Side-chain changes in a nanobody modelled against a Neisseria nuclease

The target was a nuclease from Neisseria, with the sequence: MLTRSAALTALLALTACIDPANHTPQAGWETQQSRPVAHSVYQAAVVGVSDGDTIRVTDLHGQKHKIRMAYIDAPELQQTHGEASRKALAALLEGQSVEVAVFERDRYRREVAQVKLNGRDVNLIQLENGHAWHYVSIARKKQRKADYQAYGSAESSARSERRGLWHAKKPQAPWEFRHEQRQNAQ

The starting nanobody, numbered sequentially like the target, was: QVQLAESGGGLVQAGGSLRLSCAASGRSFSDLNMGWFRQAPGKERDFVAGISRSGDDTYYADSVKGRFTITRDNYKNTLYLQMDSLKPEDTAVYYCKGSYWDPSRNTYIAVWGQGTLVTVSS

Structure prediction before any mutation:
């Protein structure tokens, strides 16, 4: 049994990522109000990395937050490449001061957010290095169009260069893995 | 690329103090978020303290809050950890960590120092 409740937690986390909050559509040829404006932006230290798309931070007031990195989906810890994805993110972020731009909160009290280190989008870096999938089913509806294109290009580049998880010929998507775990639960 | 070198470790009695330094060379220190970590024998490496690039924001593990102080001097390219009221459980190899952006690889490169041993005796 490889499911230390990771499948259950990951399944619930992904479902909650579709709940929008506090978003104003921008004008122009962008046609959807699926482009959320960050609800809040704050500085925090990364005190732990739970998996390749989930971190724990402490803000300047000492308050702890659980962050789900928006629009990406990393392999589950028990999935192939899952621990490698977590370790790569920990190498970048653990102990670092980051900017957290929160788009919404999910039903499990996690903040769905973009995480920046020194002005660079770490959600995007996880895609570029082959440590996560672009979560297209949600991103197509909600992600800002320029970011959607950048995230898609980063994933495509990682796939063509066979980086990280893309070294496997037929890698399993985390949502497929979670579906299998749900079928096998009980 | 950046290189980090820790110094200031040693043997100290419980209740004593030490000041660790981490000297950076090779790249602008002010571009780095920096932190201190430690690894006790038989344990995984743990976060100790972190500091923003400007030095204005500091963060501490619960186990050291109120006893340790992280600072940085961006003119001297040096990170510091002042450790007061030391306890035997603070015995560990202490590492500094930073990261820098590598435009040719389009990613961050993490760097660690070699570590400096701190031993706190009863």
């Amino acid at each position: 049994m490889l499911t230390r409740s990771a499948a259950l937690t990951a399944l619930l986390a992904l479902t909650a990522c579709i709940d929008p909050a506090n978003h104003t559509p921008q004008a122009g040829w962008e046609t959807q109000q699926s482009r959320p404006v960050a609800h809040s932006v704050y500085q925090a230290a990364v005190v732990g990395v739970s998996d390749g798309d989930t971190i724990r931070v402490t803000d300047l007031h000492g308050q702890k937050h659980k962050i789900r990195m928006a629009y990406i989906d990393a392999p589950e810890l028990q999935q192939t490449h899952g621990e490698a994805s977590r370790k790569a993110l920990a190498a970048l972020l653990e102990g670092q001061s980051v900017e957290v731009a929160v788009f919404e909160r999910d039903r499990y009290r996690r903040e769905v957010a973009q995480v920046k280190l020194n002005g660079r989008d770490v959600n995007l870096i996880q895609l570029e290095n082959g440590h996560a999938w672009h979560y297209v089913s949600i991103a197509r509806k909600k992600q800002r169009k320029a970011d959607y294109q950048a995230y898609g290009s980063a994933e495509s580049s990682a796939r063509s260069e066979r980086r990280g998880l893309w070294h496997a010929k037929k890698p399993q998507a985390p949502w497929e893995f979670r579906h299998e775990q749900r079928q096998n639960a009980q | 690329q950046v290189q980090l070198a820790e110094s200031g470790g040693g043997l100290v009695q419980a209740g004593g103090s030490l000041r660790l330094s981490c000297a950076a060379s090779g790249r602008s220190f002010s571009d780095l978020n920096m932190g201190w970590f430690r690894q006790a024998p038989g344990k995984e490496r743990d976060f100790v303290a972190g500091i923003s690039r400007s030095g204005d924001d500091t963060y501490y593990a619960d186990s050291v809050k109120g006893r340790f102080t992280i600072t940085r001097d961006n003119y001297k390219n040096t990170l510091y950890l002042q450790m007061d009221s030391l306890k035997p459980e603070d015995t560990a190899v202490y590492y500094c960590k930073g990261s820098y952006w590598d435009p040719s690889r389009n990613t961050y490169i993490a760097v660690w120092g070699q570590g400096t041993l701190v031993t706190v005796s009863s």

All structures were computed, and every effect on binding is a prediction drawn from them, not a measurement.

The first candidate changed the nanobody by D31L in CDR1 and K97E in CDR3, and ranked far worse than the starting reference. No reliable pose emerged. Asp31 had only grazed target Asn118, but Lys97 had hydrogen-bonded to the backbone of target Ala90, Ala91 and Glu94, at the end of a helix. Exposed carbonyls there would suit a positive amine and repel glutamate, making K97E the likelier cause.

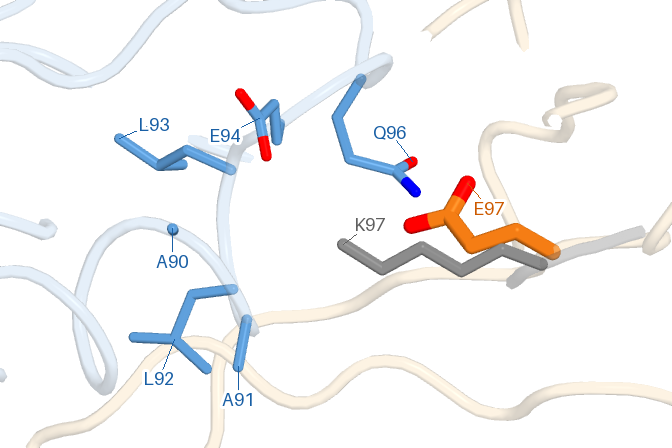
K97E laid onto the reference pose near target Ala90, Ala91 and Glu94, with the old side chain gray, the new one orange and target residues blue. Here and below, any dashes link polar atoms that lie close in one sampled model; a bond that most other predictions lack is treated as absent in the text.

With N33Y in CDR1 and Y59F in CDR2, predicted affinity fell steeply. Asn33 had hydrogen-bonded to target Asn118 and the Ser97 backbone, while Tyr59 lay against target Ala44, Ala45, Asp59 and Leu60 and bonded to Ser97. Added bulk at 33 or the missing hydroxyl at 59 could have been responsible, but the pose was too uncertain to tell.

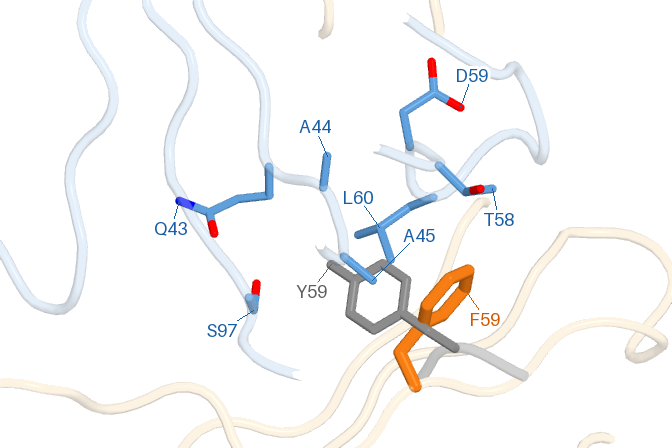
Y59F beside target Ala44, Ala45, Leu60 and Ser97.

Pairing N33Y with Y59K also ranked far worse. Lysine offered no flat ring to cover the target's alanines, and the complex again lacked a dependable pose. Because both candidates shared Tyr33, neither revealed what position 59 alone would tolerate.

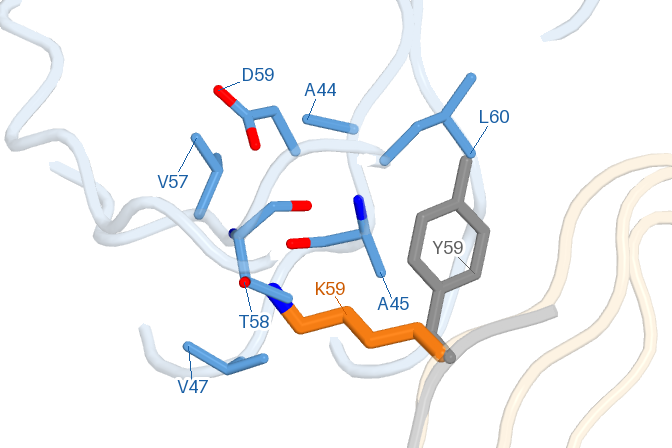
Y59K laid onto the reference pose near target Ala44, Ala45 and Leu60.

S52G and R53L, both in CDR2, left computed binding essentially unchanged, and the reference stood. Glycine, like serine, only brushed target Ser97. Leu53 rested on target Asn118 without the hydrogen bond arginine had made, suggesting that this bond was dispensable.

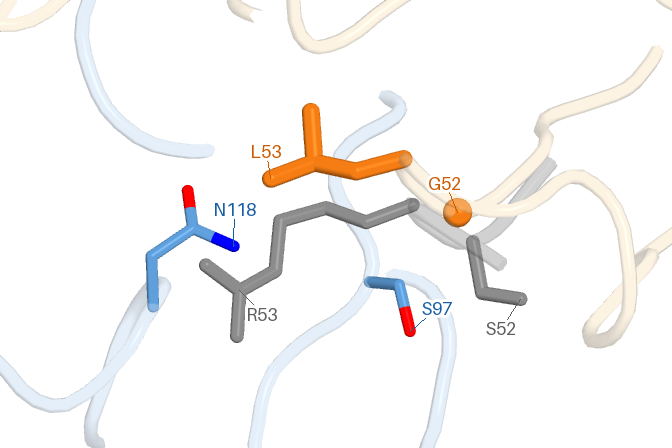
R53L and S52G with target Ser97 and Asn118.

Predicted affinity rose with Y59W and the CDR3 change S99N, and this candidate became the reference. Ser99 had scarcely reached the target, whereas the longer asparagine hydrogen-bonded to the backbone of target Leu92. Trp59 lay against target Ala45, Gln96 and Ser97 and bonded to the Gly95 backbone. The pose shifted: nanobody Tyr108 gained a bond to target Asn118, while nanobody Phe37, Asp57 and Asn106 lost contact with target Gly95, Leu60 and Glu128, respectively. Either change could have supplied the gain.

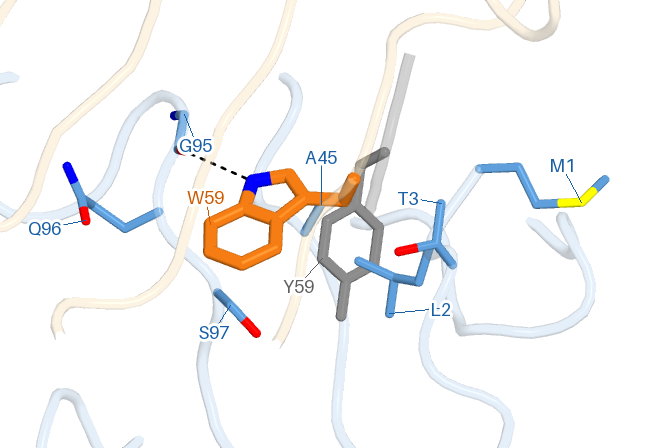
Y59W beside target Ala45, Gly95, Gln96 and Ser97.

The combination of N33S and N99D sent computed binding sharply down. No trustworthy pose was found. Serine may have been too short to reproduce the bond from Asn33 to target Asn118. Aspartate lacks the amide hydrogens of Asn99 and could not have donated a bond to the carbonyl of target Leu92.

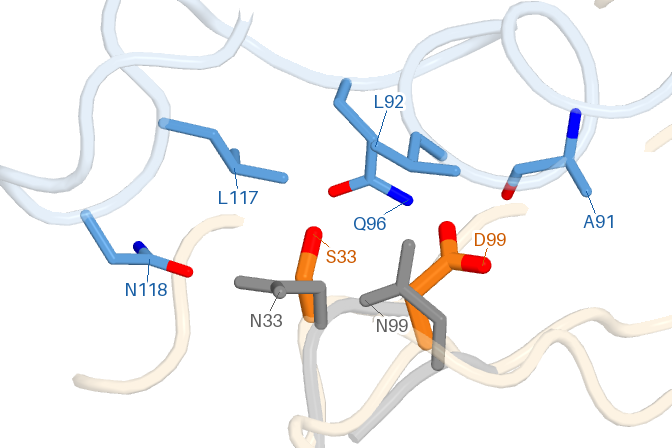
N33S and N99D laid onto the reference pose near target Leu92, Gln96 and Asn118.

A candidate carrying W59Y and, in CDR3, W101F ranked far worse. Its placement on the target was uncertain. Trp101 had packed against target Arg120 and Ile125, where a smaller ring would offer less surface. Since Tyr59 had been compatible with the starting pose, suspicion fell more on Phe101.

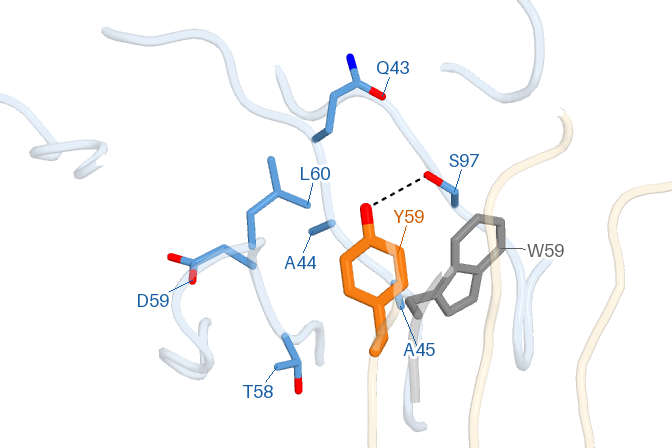
W59Y beside target Ala44, Ala45, Leu60 and Ser97.

Computed binding went up with G50A and R53L in CDR2, and both were carried forward. Ala50 lightly touched target Ala45 as well as Gly95, and Leu53 replaced arginine against target Asn118. As the pose shifted, nanobody Phe37, Phe47 and Asp57 gained packing on target Gly95, Ala45 and Leu60, respectively, although Tyr108 lost its bond to target Asn118. R53L had appeared in a neutral pair earlier, so the added methyl at 50 may have helped seat this face, but it was never tested alone.

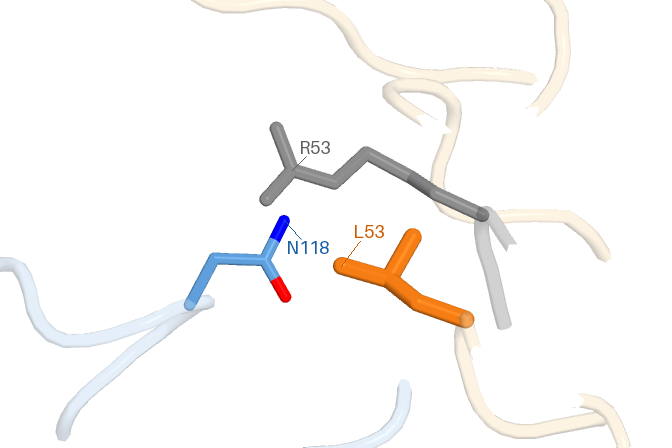
R53L next to target Asn118.

S52R with N99D brought a large fall in predicted affinity. The model settled on no convincing pose. Arginine introduced bulk where Ser52 had just skimmed target Ser97. Asn99 had by then bonded to the backbone of target Ala91 and Leu92, and this second setback with aspartate was consistent with those carbonyls disfavoring a negative neighbor.

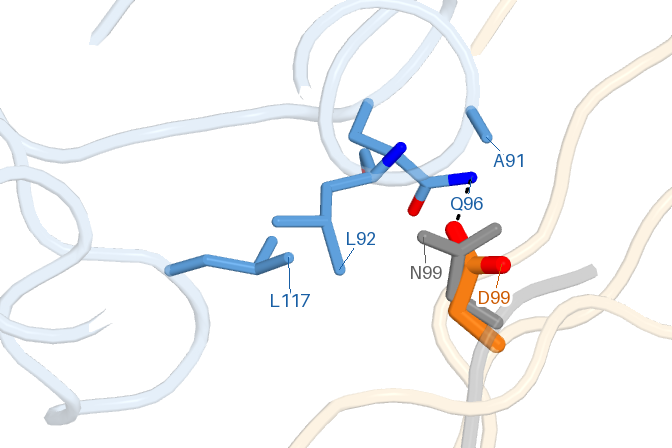
N99D near target Ala91, Leu92 and Gln96.

The CDR3 changes N106G and Y108K ranked far worse as well. Glycine removed the side chain that had bonded to target Glu128. Tyr108 had packed among target Leu92, Leu117, Arg120 and Ile125 and bonded to the Leu117 backbone. Lysine would put a positive charge in this largely hydrophobic patch beside an arginine, a plausible reason that no firm pose remained.

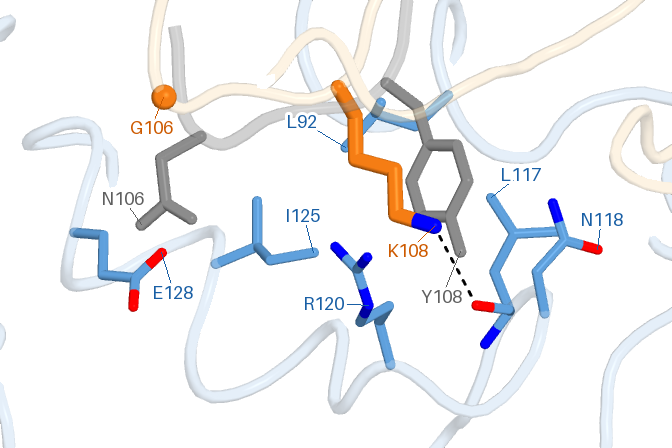
Y108K and N106G with target Leu92, Leu117, Arg120, Ile125 and Glu128.

When N33D was combined with L53M, computed binding went far down. Asp33 kept the hydrogen bond to target Asn118, while Met53 made only glancing contact with the same residue. These small differences did not explain so large a loss, although a charge partly buried at 33 might have been costly.

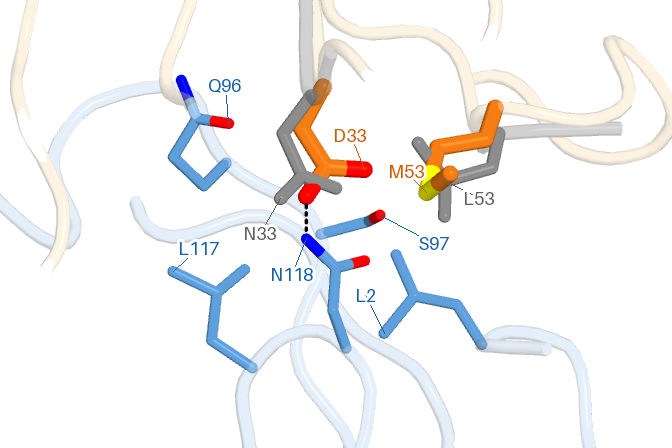
N33D and L53M near target Ser97, Leu117 and Asn118.

Predicted affinity fell heavily with Y108V and A110L in CDR3. Val108 still touched target Leu92 and Leu117 but gave up Arg120, Ile125 and the backbone bond, and Leu110 merely kept alanine's contact with target Ala91. Nanobody Asn33 and Asn99 gained bonds to target Ser97 and Gln96, respectively, but Leu53 left target Asn118, and Lys97 and Asn106 lost bonds to target Ala90 and Glu128. Valine was probably too small to span the patch.

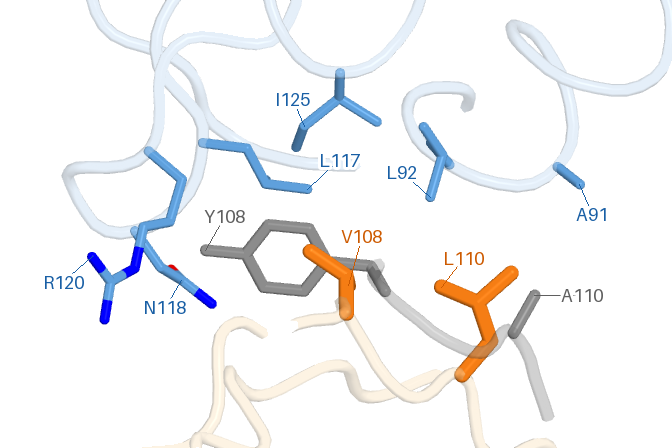
Y108V and A110L with target Ala91, Leu92, Leu117, Arg120 and Ile125.

The CDR1 change L32I, together with W59Y, ranked better and gave a new reference. Neither residue at 32 touched the target consistently, so any effect there was presumably indirect. Tyr59 covered much the same surface as Trp59 had in the reference, target Gln43 to Ala45 and Thr58 to Leu60, but hydrogen-bonded to Ser97 instead of the Thr58 backbone. Nanobody Tyr108 gained a bond to target Arg120, while Phe47 lost contact with target Ala45. This result strengthened the suspicion that W101F had caused the earlier loss.

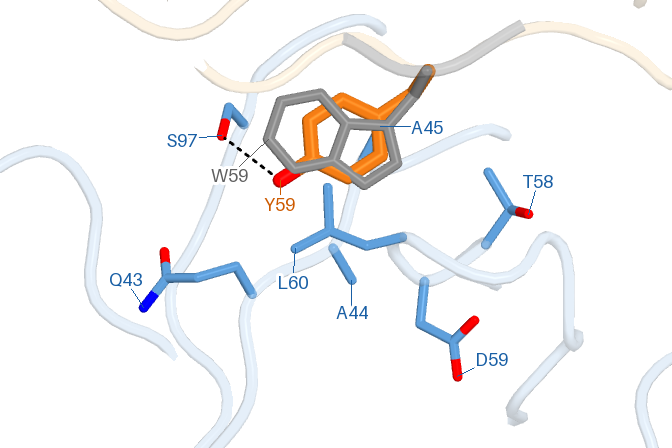
W59Y beside target Gln43, Ala44, Ala45, Thr58, Leu60 and Ser97.

With I51G and L53M in CDR2, computed binding went down. Position 51 remained marginal to target Ser97, Met53 again made little contact with target Asn118, and nanobody Tyr108 lost its bond to target Arg120. Glycine may also have loosened the strand leading into CDR2. The decline was milder than with N33D and L53M, hinting that Asp33 had contributed there.

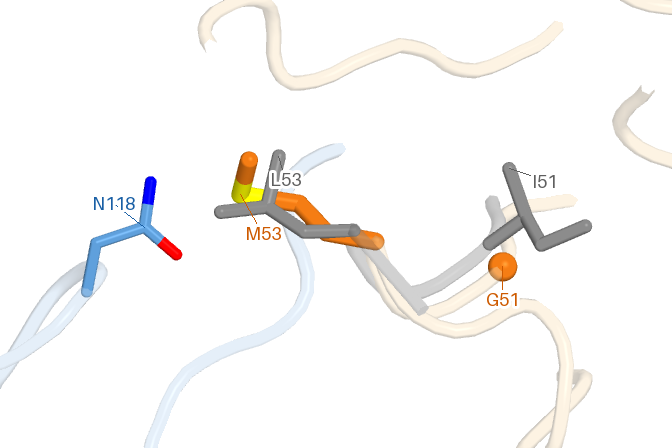
L53M and I51G near target Asn118.

Y59D and N99S together ranked far worse. The pose could not be established. Serine at 99 had been tolerated in the starting design, although it forfeited asparagine's bond to target Leu92. The likelier culprit was Asp59, which replaced a broad ring with a small negative group close to the target's own Asp59.

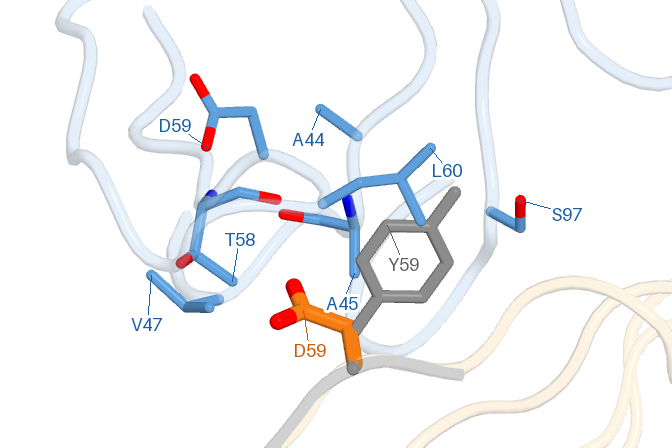
Y59D laid onto the reference pose near target Ala44, Ala45, Asp59 and Leu60.

A steep fall in predicted affinity followed L53Q and K97Y. Gln53 hardly met target Asn118. Tyr97 packed against target Gln96 and bonded to the Ala91 backbone, but lost lysine's bonds to Ala90 and Glu94; a neutral hydroxyl was probably a poor substitute for an amine at the helix end. Nanobody Tyr59 gained packing on target Ser97, while Tyr108 lost its bond to target Arg120 and Ala110 left target Ala91.

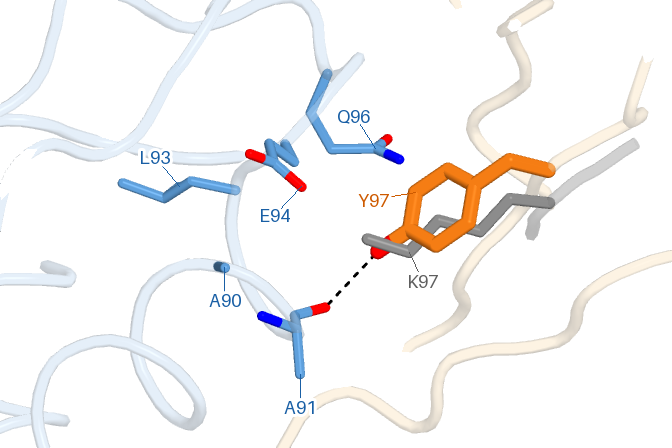
K97Y with target Ala90, Ala91, Glu94 and Gln96.

Computed binding went down markedly with N99H and W101E. No credible pose was obtained. Histidine may have been too bulky for the place Asn99 occupied between target Leu92 and Gln96. Glutamate could in principle have paired with target Arg120, but it removed the indole that had packed there.

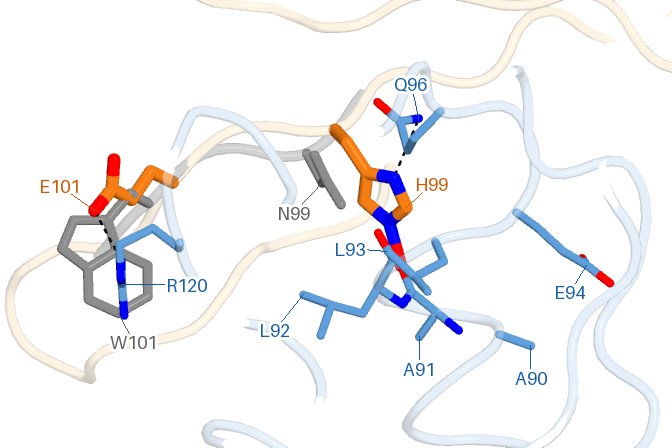
N99H and W101E near target Leu92, Gln96 and Arg120.

The best design overall carried L32I, G50A, R53L and S99N, with Tyr59 restored. It ranked far better than the start and had a confidently modelled interface.

Its sequence was: QVQLAESGGGLVQAGGSLRLSCAASGRSFSDINMGWFRQAPGKERDFVAAISLSGDDTYYADSVKGRFTITRDNYKNTLYLQMDSLKPEDTAVYYCKGNYWDPSRNTYIAVWGQGTLVTVSS

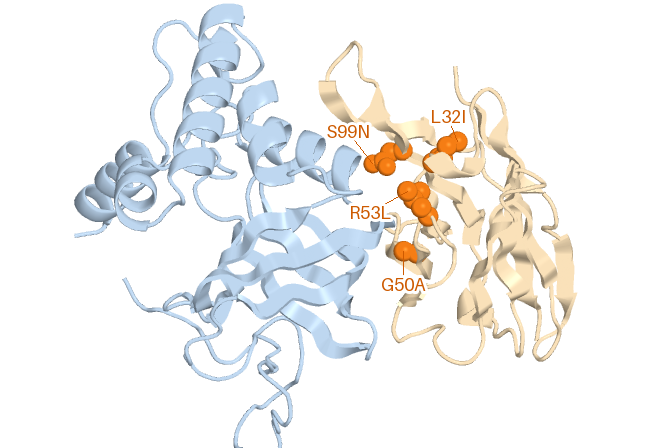
The final complex, with the target pale blue, the nanobody pale orange and side chains that differ from the start as orange spheres.

Because changes came in pairs, the preferences of this target remained inferences. The predictions favored hydrogen-bond donors facing the backbone around the target's helix end, from Ala90 to Glu94: lysine at nanobody position 97 and asparagine at 99. They also favored large aromatic residues at three nanobody positions: tyrosine or tryptophan at 59 over the target surface around Ala45 and Leu60, tryptophan at 101 against target Arg120, and tyrosine at 108 across target Leu92, Leu117, Arg120 and Ile125.

Around target Asn118, the models preferred a neutral amide at nanobody position 33 and leucine, or the original arginine, at 53. Alanine at 50 and isoleucine at 32 accompanied gains. The best model also retained nanobody Phe37 and Phe47 around target Gly95, a salt bridge from nanobody Asp62 to target Lys64, and bonds from nanobody Asn106 and Thr107 to target Glu128 and Asn129. The predictions argued against acidic residues at nanobody positions 33, 59, 97, 99 and 101, smaller side chains at 101 and 108, methionine or glutamine at 53, and replacing Asn33 or Lys97.